# Shaping a minibinder against a deazaflavin-dependent nitroreductase

The target is a deazaflavin-dependent nitroreductase family protein from Actinomycetes, and the binder is a 91-residue helical minibinder. All structures and outcomes here are computed predictions, unverified by measurement.

Target sequence: MRGAVSAFQRWQFRDGRPNRSAKVLSGLLGIAFAAGIGPSQAATIEVRGRKTGRKISFPIVVVDYEGERYLVAMMGDQTNWVRNLRADNHAVLQRGKRENVSVVEDFSSNRAAILRRYLEISAGARPFFPITRRAPLGDFARIVDEYPVFRVAPAL

Starting design: MTKEELQDKILELAEEAESLAQQIADVFKEHGKPKDLSDKFFFLIQAVSENVGAYYNDPDGSKDFLKSIIKNLKKNVKDLKKLLEEAKAAA

Computed backbone of the complex, before any changes:
Amino acid sequence: MRGAVSAFQRWQFRDGRPNRSAKVLSGLLGIAFAAGIGPSQAATIEVRGRKTGRKISFPIVVVDYEGERYLVAMMGDQTNWVRNLRADNHAVLQRGKRENVSVVEDFSSNRAAILRRYLEISAGARPFFPITRRAPLGDFARIVDEYPVFRVAPAL
Amino acid sequence: MTKEELQDKILELAEEAESLAQQIADVFKEHGKPKDLSDKFFFLIQAVSENVGAYYNDPDGSKDFLKSIIKNLKKNVKDLKKLLEEAKAAA
Repeated sequence: MRGAVSAFQRWQFRDGRPNRSAKVLSGLLGIAFAAGIGPSQAATIEVRGRKTGRKISFPIVVVDYEGERYLVAMMGDQTNWVRNLRADNHAVLQRGKRENVSVVEDFSSNRAAILRRYLEISAGARPFFPITRRAPLGDFARIVDEYPVFRVAPAL
Repeated sequence: MTKEELQDKILELAEEAESLAQQIADVFKEHGKPKDLSDKFFFLIQAVSENVGAYYNDPDGSKDFLKSIIKNLKKNVKDLKKLLEEAKAAA
């Protein structure tokens, strides 16, 4: 269970760009998670491509923190879905059911705690961070600007 | 078969497995997902992912390695086809 999400994270970023086998791996997990099958933190998100206008779906970890839901960009500011969501913050979150959501970048002081929580629930993300999930919040506060955080809320 | 032909076959089987997975998910969406069938589904998704992942990690492996991946993916596709029929029958 944990291994499949972790492996997806490694495969996506191993050589810096996706290829046919990487696309199949992402697609398989995305299909399962959209159907509501997989770990509780896993979902499929559908965003609008900023250049093409086409819908893009992919598996993602959803961080539950203090009653809110968050997304974390472990590959930083230049991640395609970050750039797409900054251009159009509407998305569809899928975990068996489709939920229209607003995904807005979070700049609050909670980001440090959200990043630490992200490392607690996402083993595959850990190699992409310079600190461990056991580090004090102050260490996370020093790196928050490197890892964009987005808050997920229902859309009307 | 040449190494290139083996690599192409792996990608074909992987893409066929993905297509079957989507068809099963569509049946589940339309008719429900019994727990035993959804558990089998995720197990097969993990098995396909392990085989495709092994190829992704070593696409220039020996012909014997590539042939073993093909053998495993053919079994995965067969099992996905069987699960698709089970899902349809349960609908």

The starting design presents two helices to the target. On the first, Leu11, Ala14 and Glu18 follow the target helix carrying Arg20, Ser21 and Val24, while Glu15 forms a salt bridge with target Arg20. On the second, Phe41 and Phe42 meet target Ala32 and Ile37, and Tyr56 and Asn57 lie near target Trp11 and Arg14. This design is the current lead until a variant outranks it.

## The two helical faces

Round 1 makes the mutant Ala14Leu, and predicted target binding is greatly diminished. Both side chains touch target Val24, but binder Tyr55 loses target Ser21 and binder Tyr56 loses target Ala22. Leucine probably crowds a close approach between helices, so alanine stays.

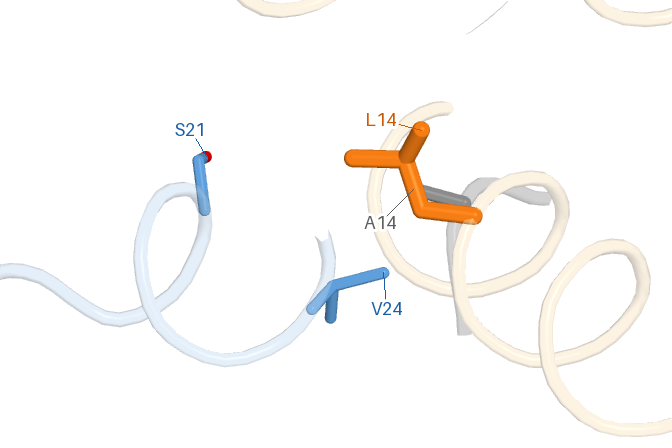
Ala14Leu beside target Ser21 and Val24, with the old side chain gray, the new one orange and target residues blue. These views use one predicted model apiece and draw its polar contacts as dashes; some don't hold up in repeat predictions, and the text doesn't count them.

In the Phe41Leu variant of round 2, the binder's modelled hold is stronger. Leucine keeps target Ile37 and releases Ala32, and the pose shifts, bringing binder Gln7, Asp8 and Leu11 to target Arg17, with Asp8 forming a salt bridge. The smaller side chain may let the helices settle differently. This becomes the current lead.

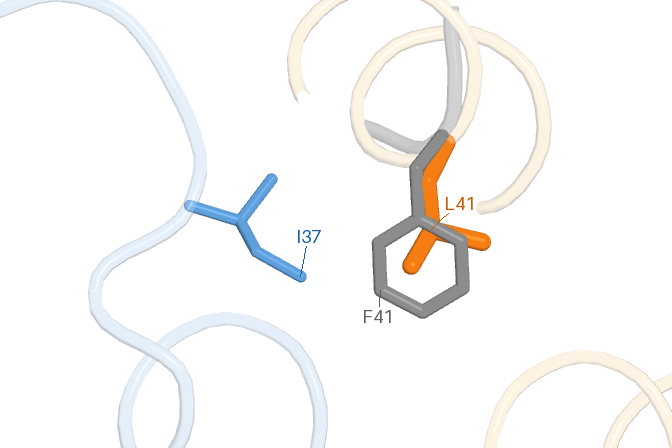
Phe41Leu beside target Ile37, with the old binder laid onto the new pose.

According to the prediction in round 3, Phe43Met makes the binder much worse at holding the target. In the shifted pose, Phe43 on the second helix touches target Val61, Met74, Ser122, Gly124 and Ala125. Methionine gives up Val61 and Ser122, apparently with nothing to compensate, and is dropped.

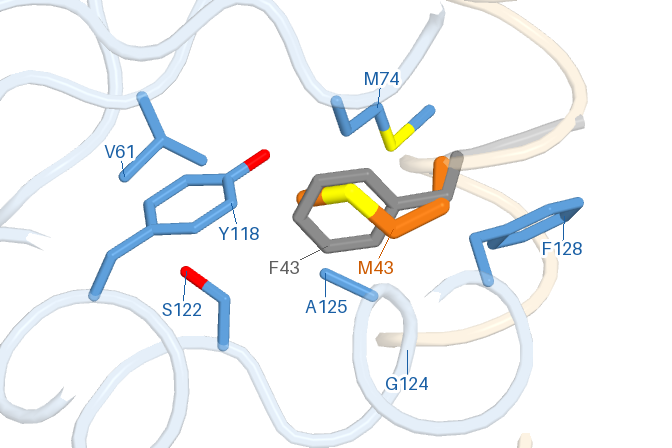
Phe43Met among target Val61, Met74, Ser122, Gly124 and Ala125.

Round 4 pairs Phe42His with Phe43Ser, and versus the current lead, the pair is predicted to bind better. His42 keeps the old ring's contacts except target Val61. Ser43 covers less surface but hydrogen-bonds to the backbone of target Gly124, and binder Ser38 gains a bond to the backbone of target Gly38. Polar groups may suit this exposed backbone, though the round cannot apportion credit. Both edits are carried forward.

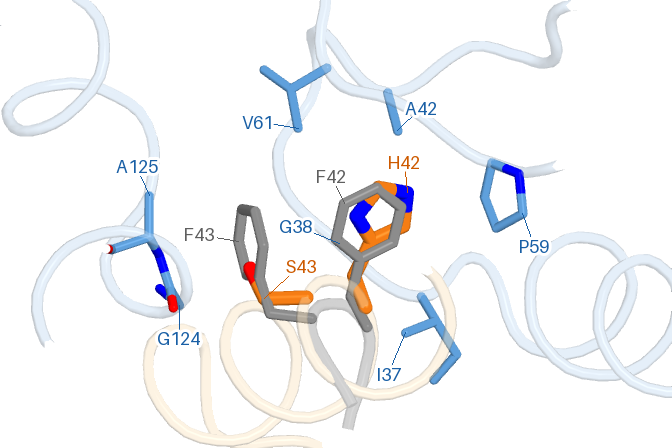
Phe42His and Phe43Ser with target Ile37, Gly38, Pro59, Val61 and Gly124.

Round 5 tests the mutant His42Phe, and computed binding falls sharply. Phenylalanine adds target Pro39 and Val61, yet binder Phe28, Asp36 and Asp39 lose their respective contacts with target Ile37, Ala123 and Pro39. The larger ring seems to gain at its neighbours' expense. Histidine is thus favored alongside Ser43, and it stays.

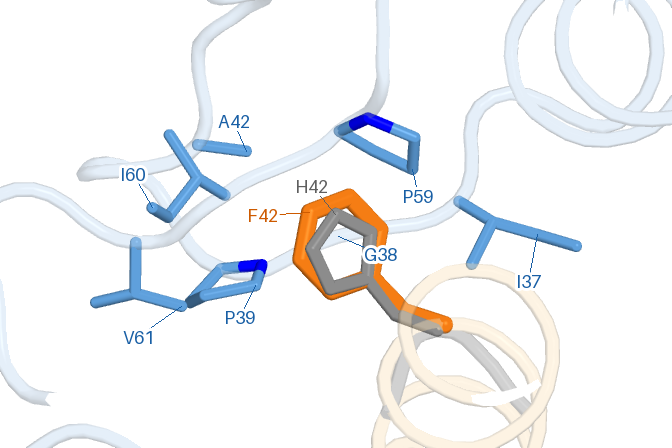
His42Phe with target Ile37, Pro39, Pro59 and Val61.

## The far end of the second helix

In round 6's Asn57Asp variant, the predicted hold is stronger. Both residues hydrogen-bond to the backbone of target Arg50, Lys51 and Thr52 and to the Thr52 side chain, and aspartate also rests against Thr52. With so little change in geometry, the likely benefit is a negative charge facing a positive loop. Asp57 joins the current lead.

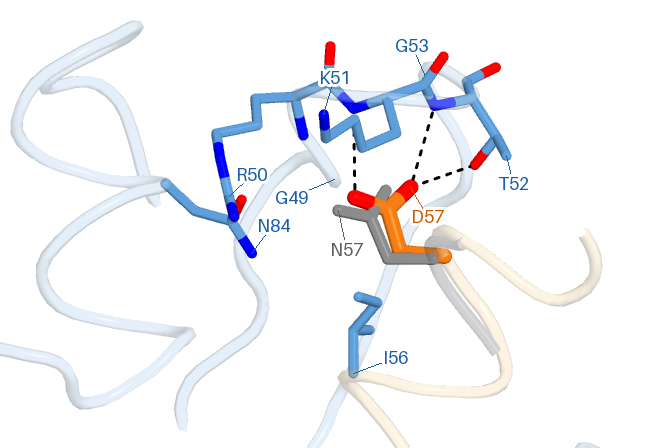
Asn57Asp with target Gly49, Arg50, Lys51 and Thr52.

In round 7, Tyr56Ala is predicted to make the binder worse at holding the target. Tyrosine spans target Ser21, Ala22 and Leu25 on a helix and Arg54 and Ile56 on a strand. Alanine only grazes target Ser21 and Thr52, and the backbone hydrogen bond with Arg54 disappears. It is probably too short to bridge the gap, so Tyr56 remains.

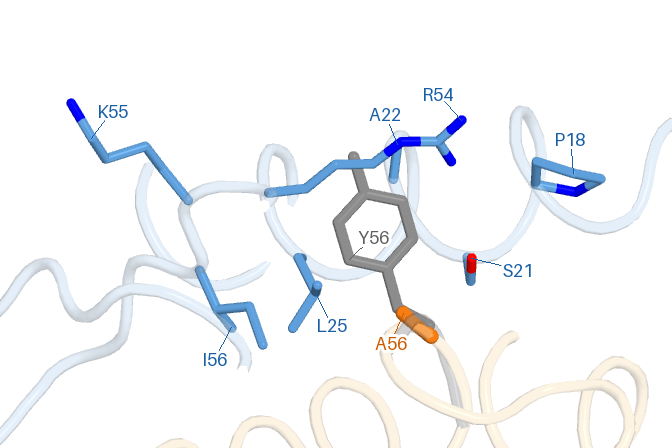
Tyr56Ala with target Ser21, Ala22, Leu25, Arg54 and Ile56.

## The centre of the interface and its flanks

Versus the current lead, His42Val in round 8 is expected to bind worse. Valine retains target Ile37 and Pro59 but loses Gly38, Ala42 and Ile60. Together with the phenylalanine result, this suggests that the site prefers a compact, polar ring. His42 is kept.

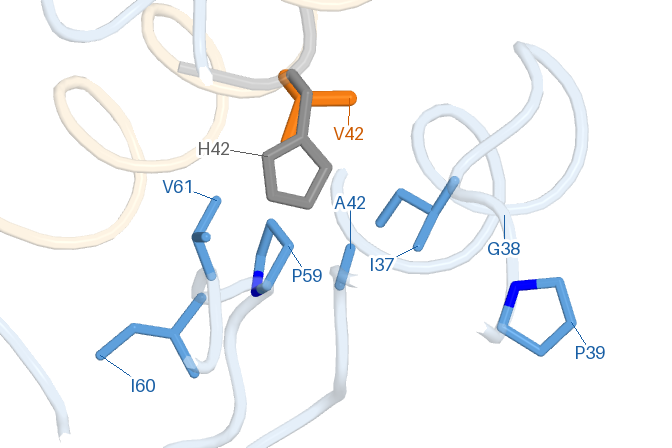
His42Val with target Ile37, Gly38, Ala42, Pro59 and Ile60.

Round 9 makes the double mutant Leu11Asp and Ser43Ile, and predicted binding is diminished. On the first helix, Asp11 forms salt bridges with target Arg17 and Arg20 but leaves Ser21. Ile43 reaches target Phe128 but cannot make the hydrogen bonds that serine now offers the backbone of target Gly124 and Ala125. Either trade could be responsible, and neither edit is kept.

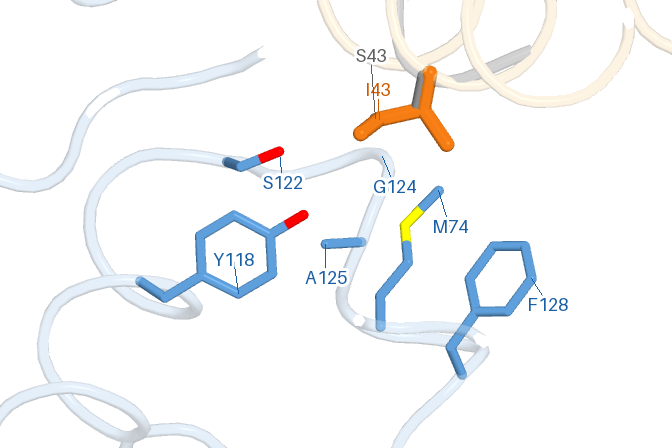
Ser43Ile with target Met74, Gly124, Ala125 and Phe128.

In round 10's Gln46Lys variant, the modelled hold is far weaker. Glutamine, midway along the second helix, nestles against target Pro59, Ile60 and Met74, whereas lysine finds no lasting partner. The pose shifts, and the first helix loses target Arg17. A charge is probably hard to bury among these nonpolar residues, so Gln46 stays.

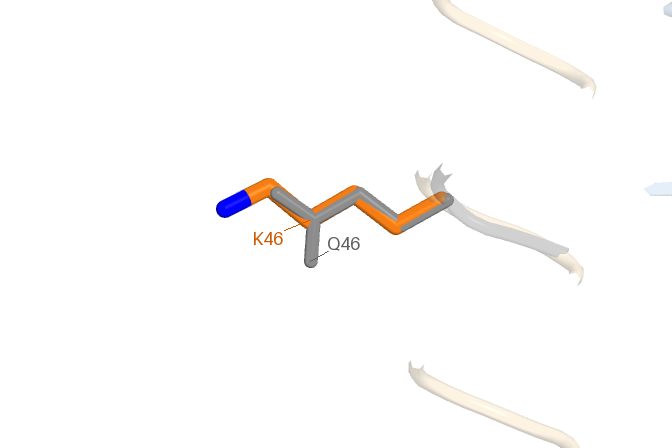
Gln46Lys, with the old binder laid onto the new pose.

According to the prediction in round 11, Asp39Ala leaves the binder worse at holding the target. Alanine, early in the second helix, still touches target Ala123 but loses the hydrogen bond to its backbone and the contact with target Pro39. Those interactions likely steady this end of the helix, and aspartate is retained.

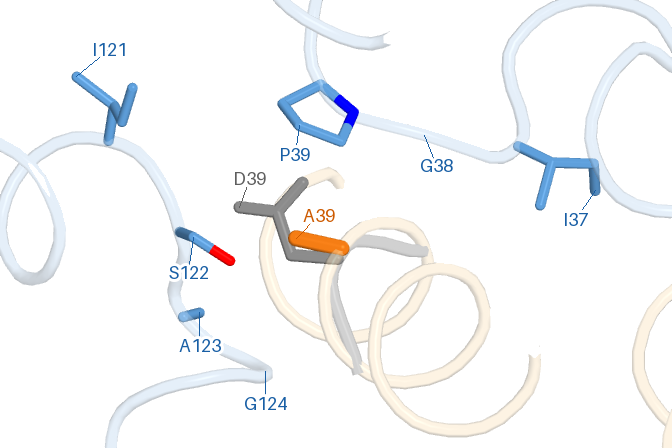
Asp39Ala with target Pro39, Ser122 and Ala123.

Round 12 combines Glu18Leu and Glu50Gln, which are computed to bind about as well as the current lead. Leu18 meets the same target residues as glutamate: Val24, Gly27 and Leu28. On the second helix, Gln50 keeps the hydrogen bond to the backbone of target Trp81, loses Asn80 and gains Phe58. The edits may each be neutral or may offset one another, and neither is carried forward.

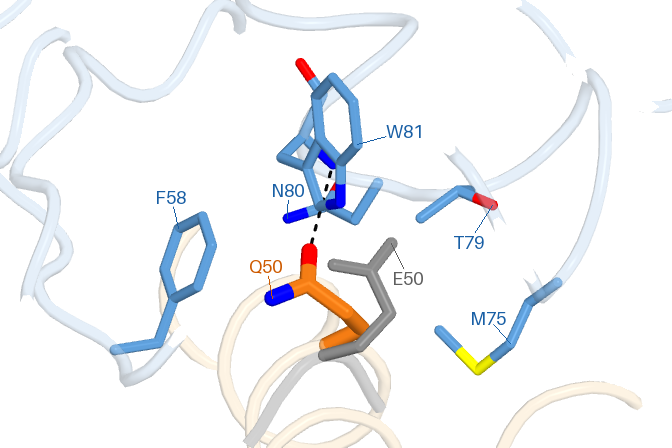
Glu50Gln with target Phe58, Met75, Thr79, Asn80 and Trp81.

## The first helix

Round 13 tests the mutant Ala14Gln, and expected binding is greatly diminished. Glutamine still touches target Val24, but binder Gln7, Leu11 and Glu18 lose target Arg17, Ser21 and Gly27, respectively. Polar and nonpolar replacements have both fared badly here, which points to size as the limit. Ala14 remains.

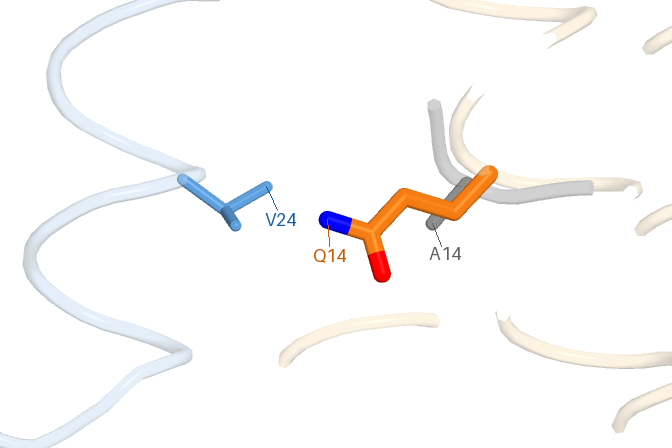
Ala14Gln beside target Val24.

In the Glu15Tyr variant of round 14, the predicted hold is essentially unchanged. The salt bridge with target Arg20 gives way to a ring lying against Arg20 and Val24, plausibly an even exchange. The current lead keeps Glu15.

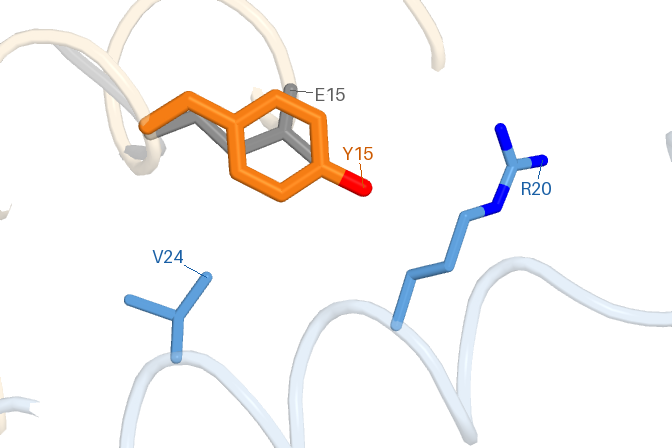
Glu15Tyr beside target Arg20 and Val24.

## The connecting loop and the ends of the second helix

In round 15, Asp36Met is predicted to make the binder much worse at holding the target. Aspartate touches target Ala123, while methionine makes no consistent contact, and the binder shifts away from target Arg17. One lost contact hardly explains so large a change, though aspartate often stabilizes the start of a helix and may do so here. Asp36 stays.

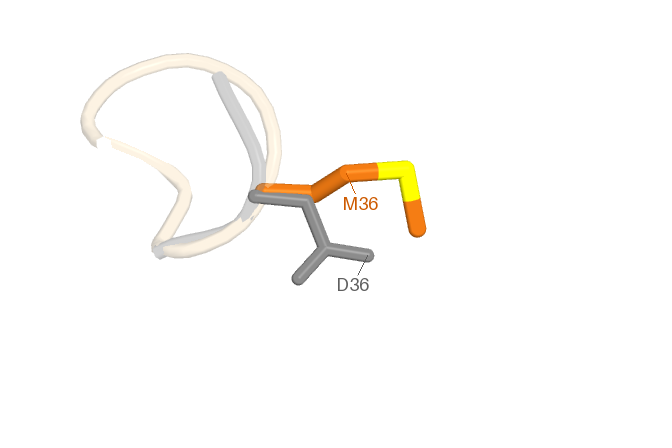
Asp36Met, with the old binder laid onto the new pose.

Versus the current lead, Lys33Ile in round 16 is modelled to bind about equally well. This loop residue exchanges hydrogen bonds to the backbone of target Ala35 and Gly36 for simple contact with Gly36. Binder Ser38 picks up a bond to that glycine's backbone, which may compensate. The edit is not adopted.

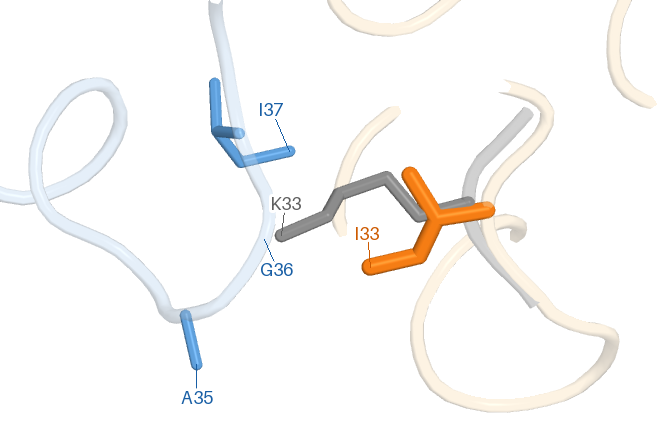
Lys33Ile with target Ala35, Gly36 and Ile37.

Round 17 makes the mutant Tyr56Arg, and predicted binding is roughly preserved. Arginine keeps target Ser21, Ala22 and Arg54 and adds hydrogen bonds to Ser21 and the backbone of target Pro18. These may balance the loss of target Leu25 and Ile56 and the repulsion from Arg54. The current lead retains tyrosine.

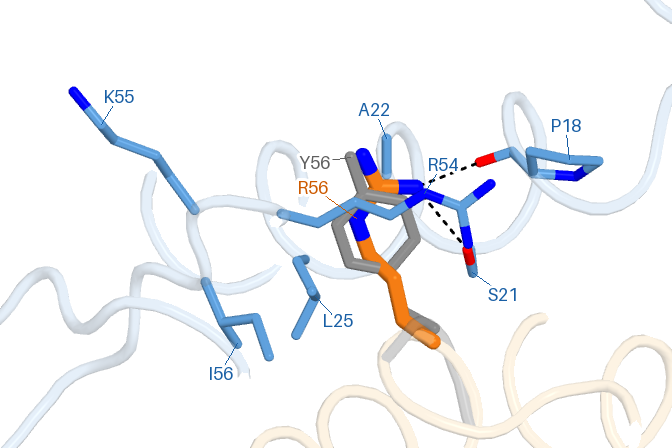
Tyr56Arg with target Pro18, Ser21, Ala22 and Arg54.

## The whole interface

The best design is that of round 6, carrying Phe41Leu, Phe42His, Phe43Ser and Asn57Asp. It is predicted to bind far better than the start, with a confidently modelled interface.

Final design: MTKEELQDKILELAEEAESLAQQIADVFKEHGKPKDLSDKLHSLIQAVSENVGAYYDDPDGSKDFLKSIIKNLKKNVKDLKKLLEEAKAAA

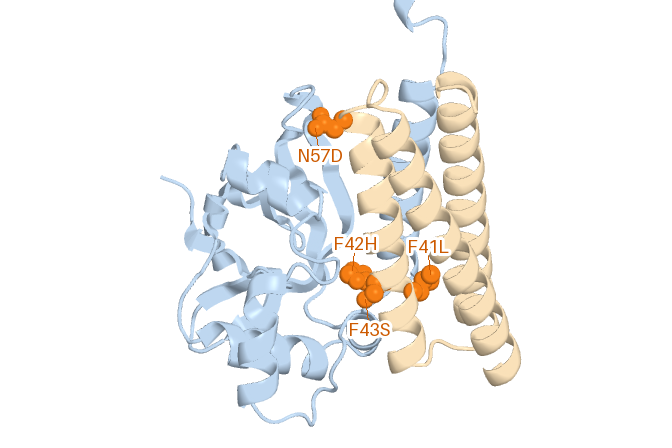
The final complex, with the target pale blue, the binder pale orange and side chains that differ from the start as orange spheres.

The predictions favor a binder whose first helix lies close to the target, with a small alanine at position 14 and Asp8 paired with target Arg17. On the second helix, they favor leucine over phenylalanine at 41, histidine at 42 together with serine at 43, and neutral glutamine at 46. Aspartates suit both ends, at 36 and 39 beside target Ala123 and at 57 against the target's Arg50 to Thr52 loop. Binder position 56 appears to need a long side chain, either tyrosine or arginine.

Binder positions 15 and 33 tolerate the replacements tried, as do 18 and 50 when changed together. The predictions argue against bulk at 14, phenylalanine or valine at 42 beside Ser43, methionine at 36 or 43, lysine at 46, and trimming 39 or 56 to alanine. Overall, they favor side chains that fit the available space and offer polar partners to the target's exposed backbone.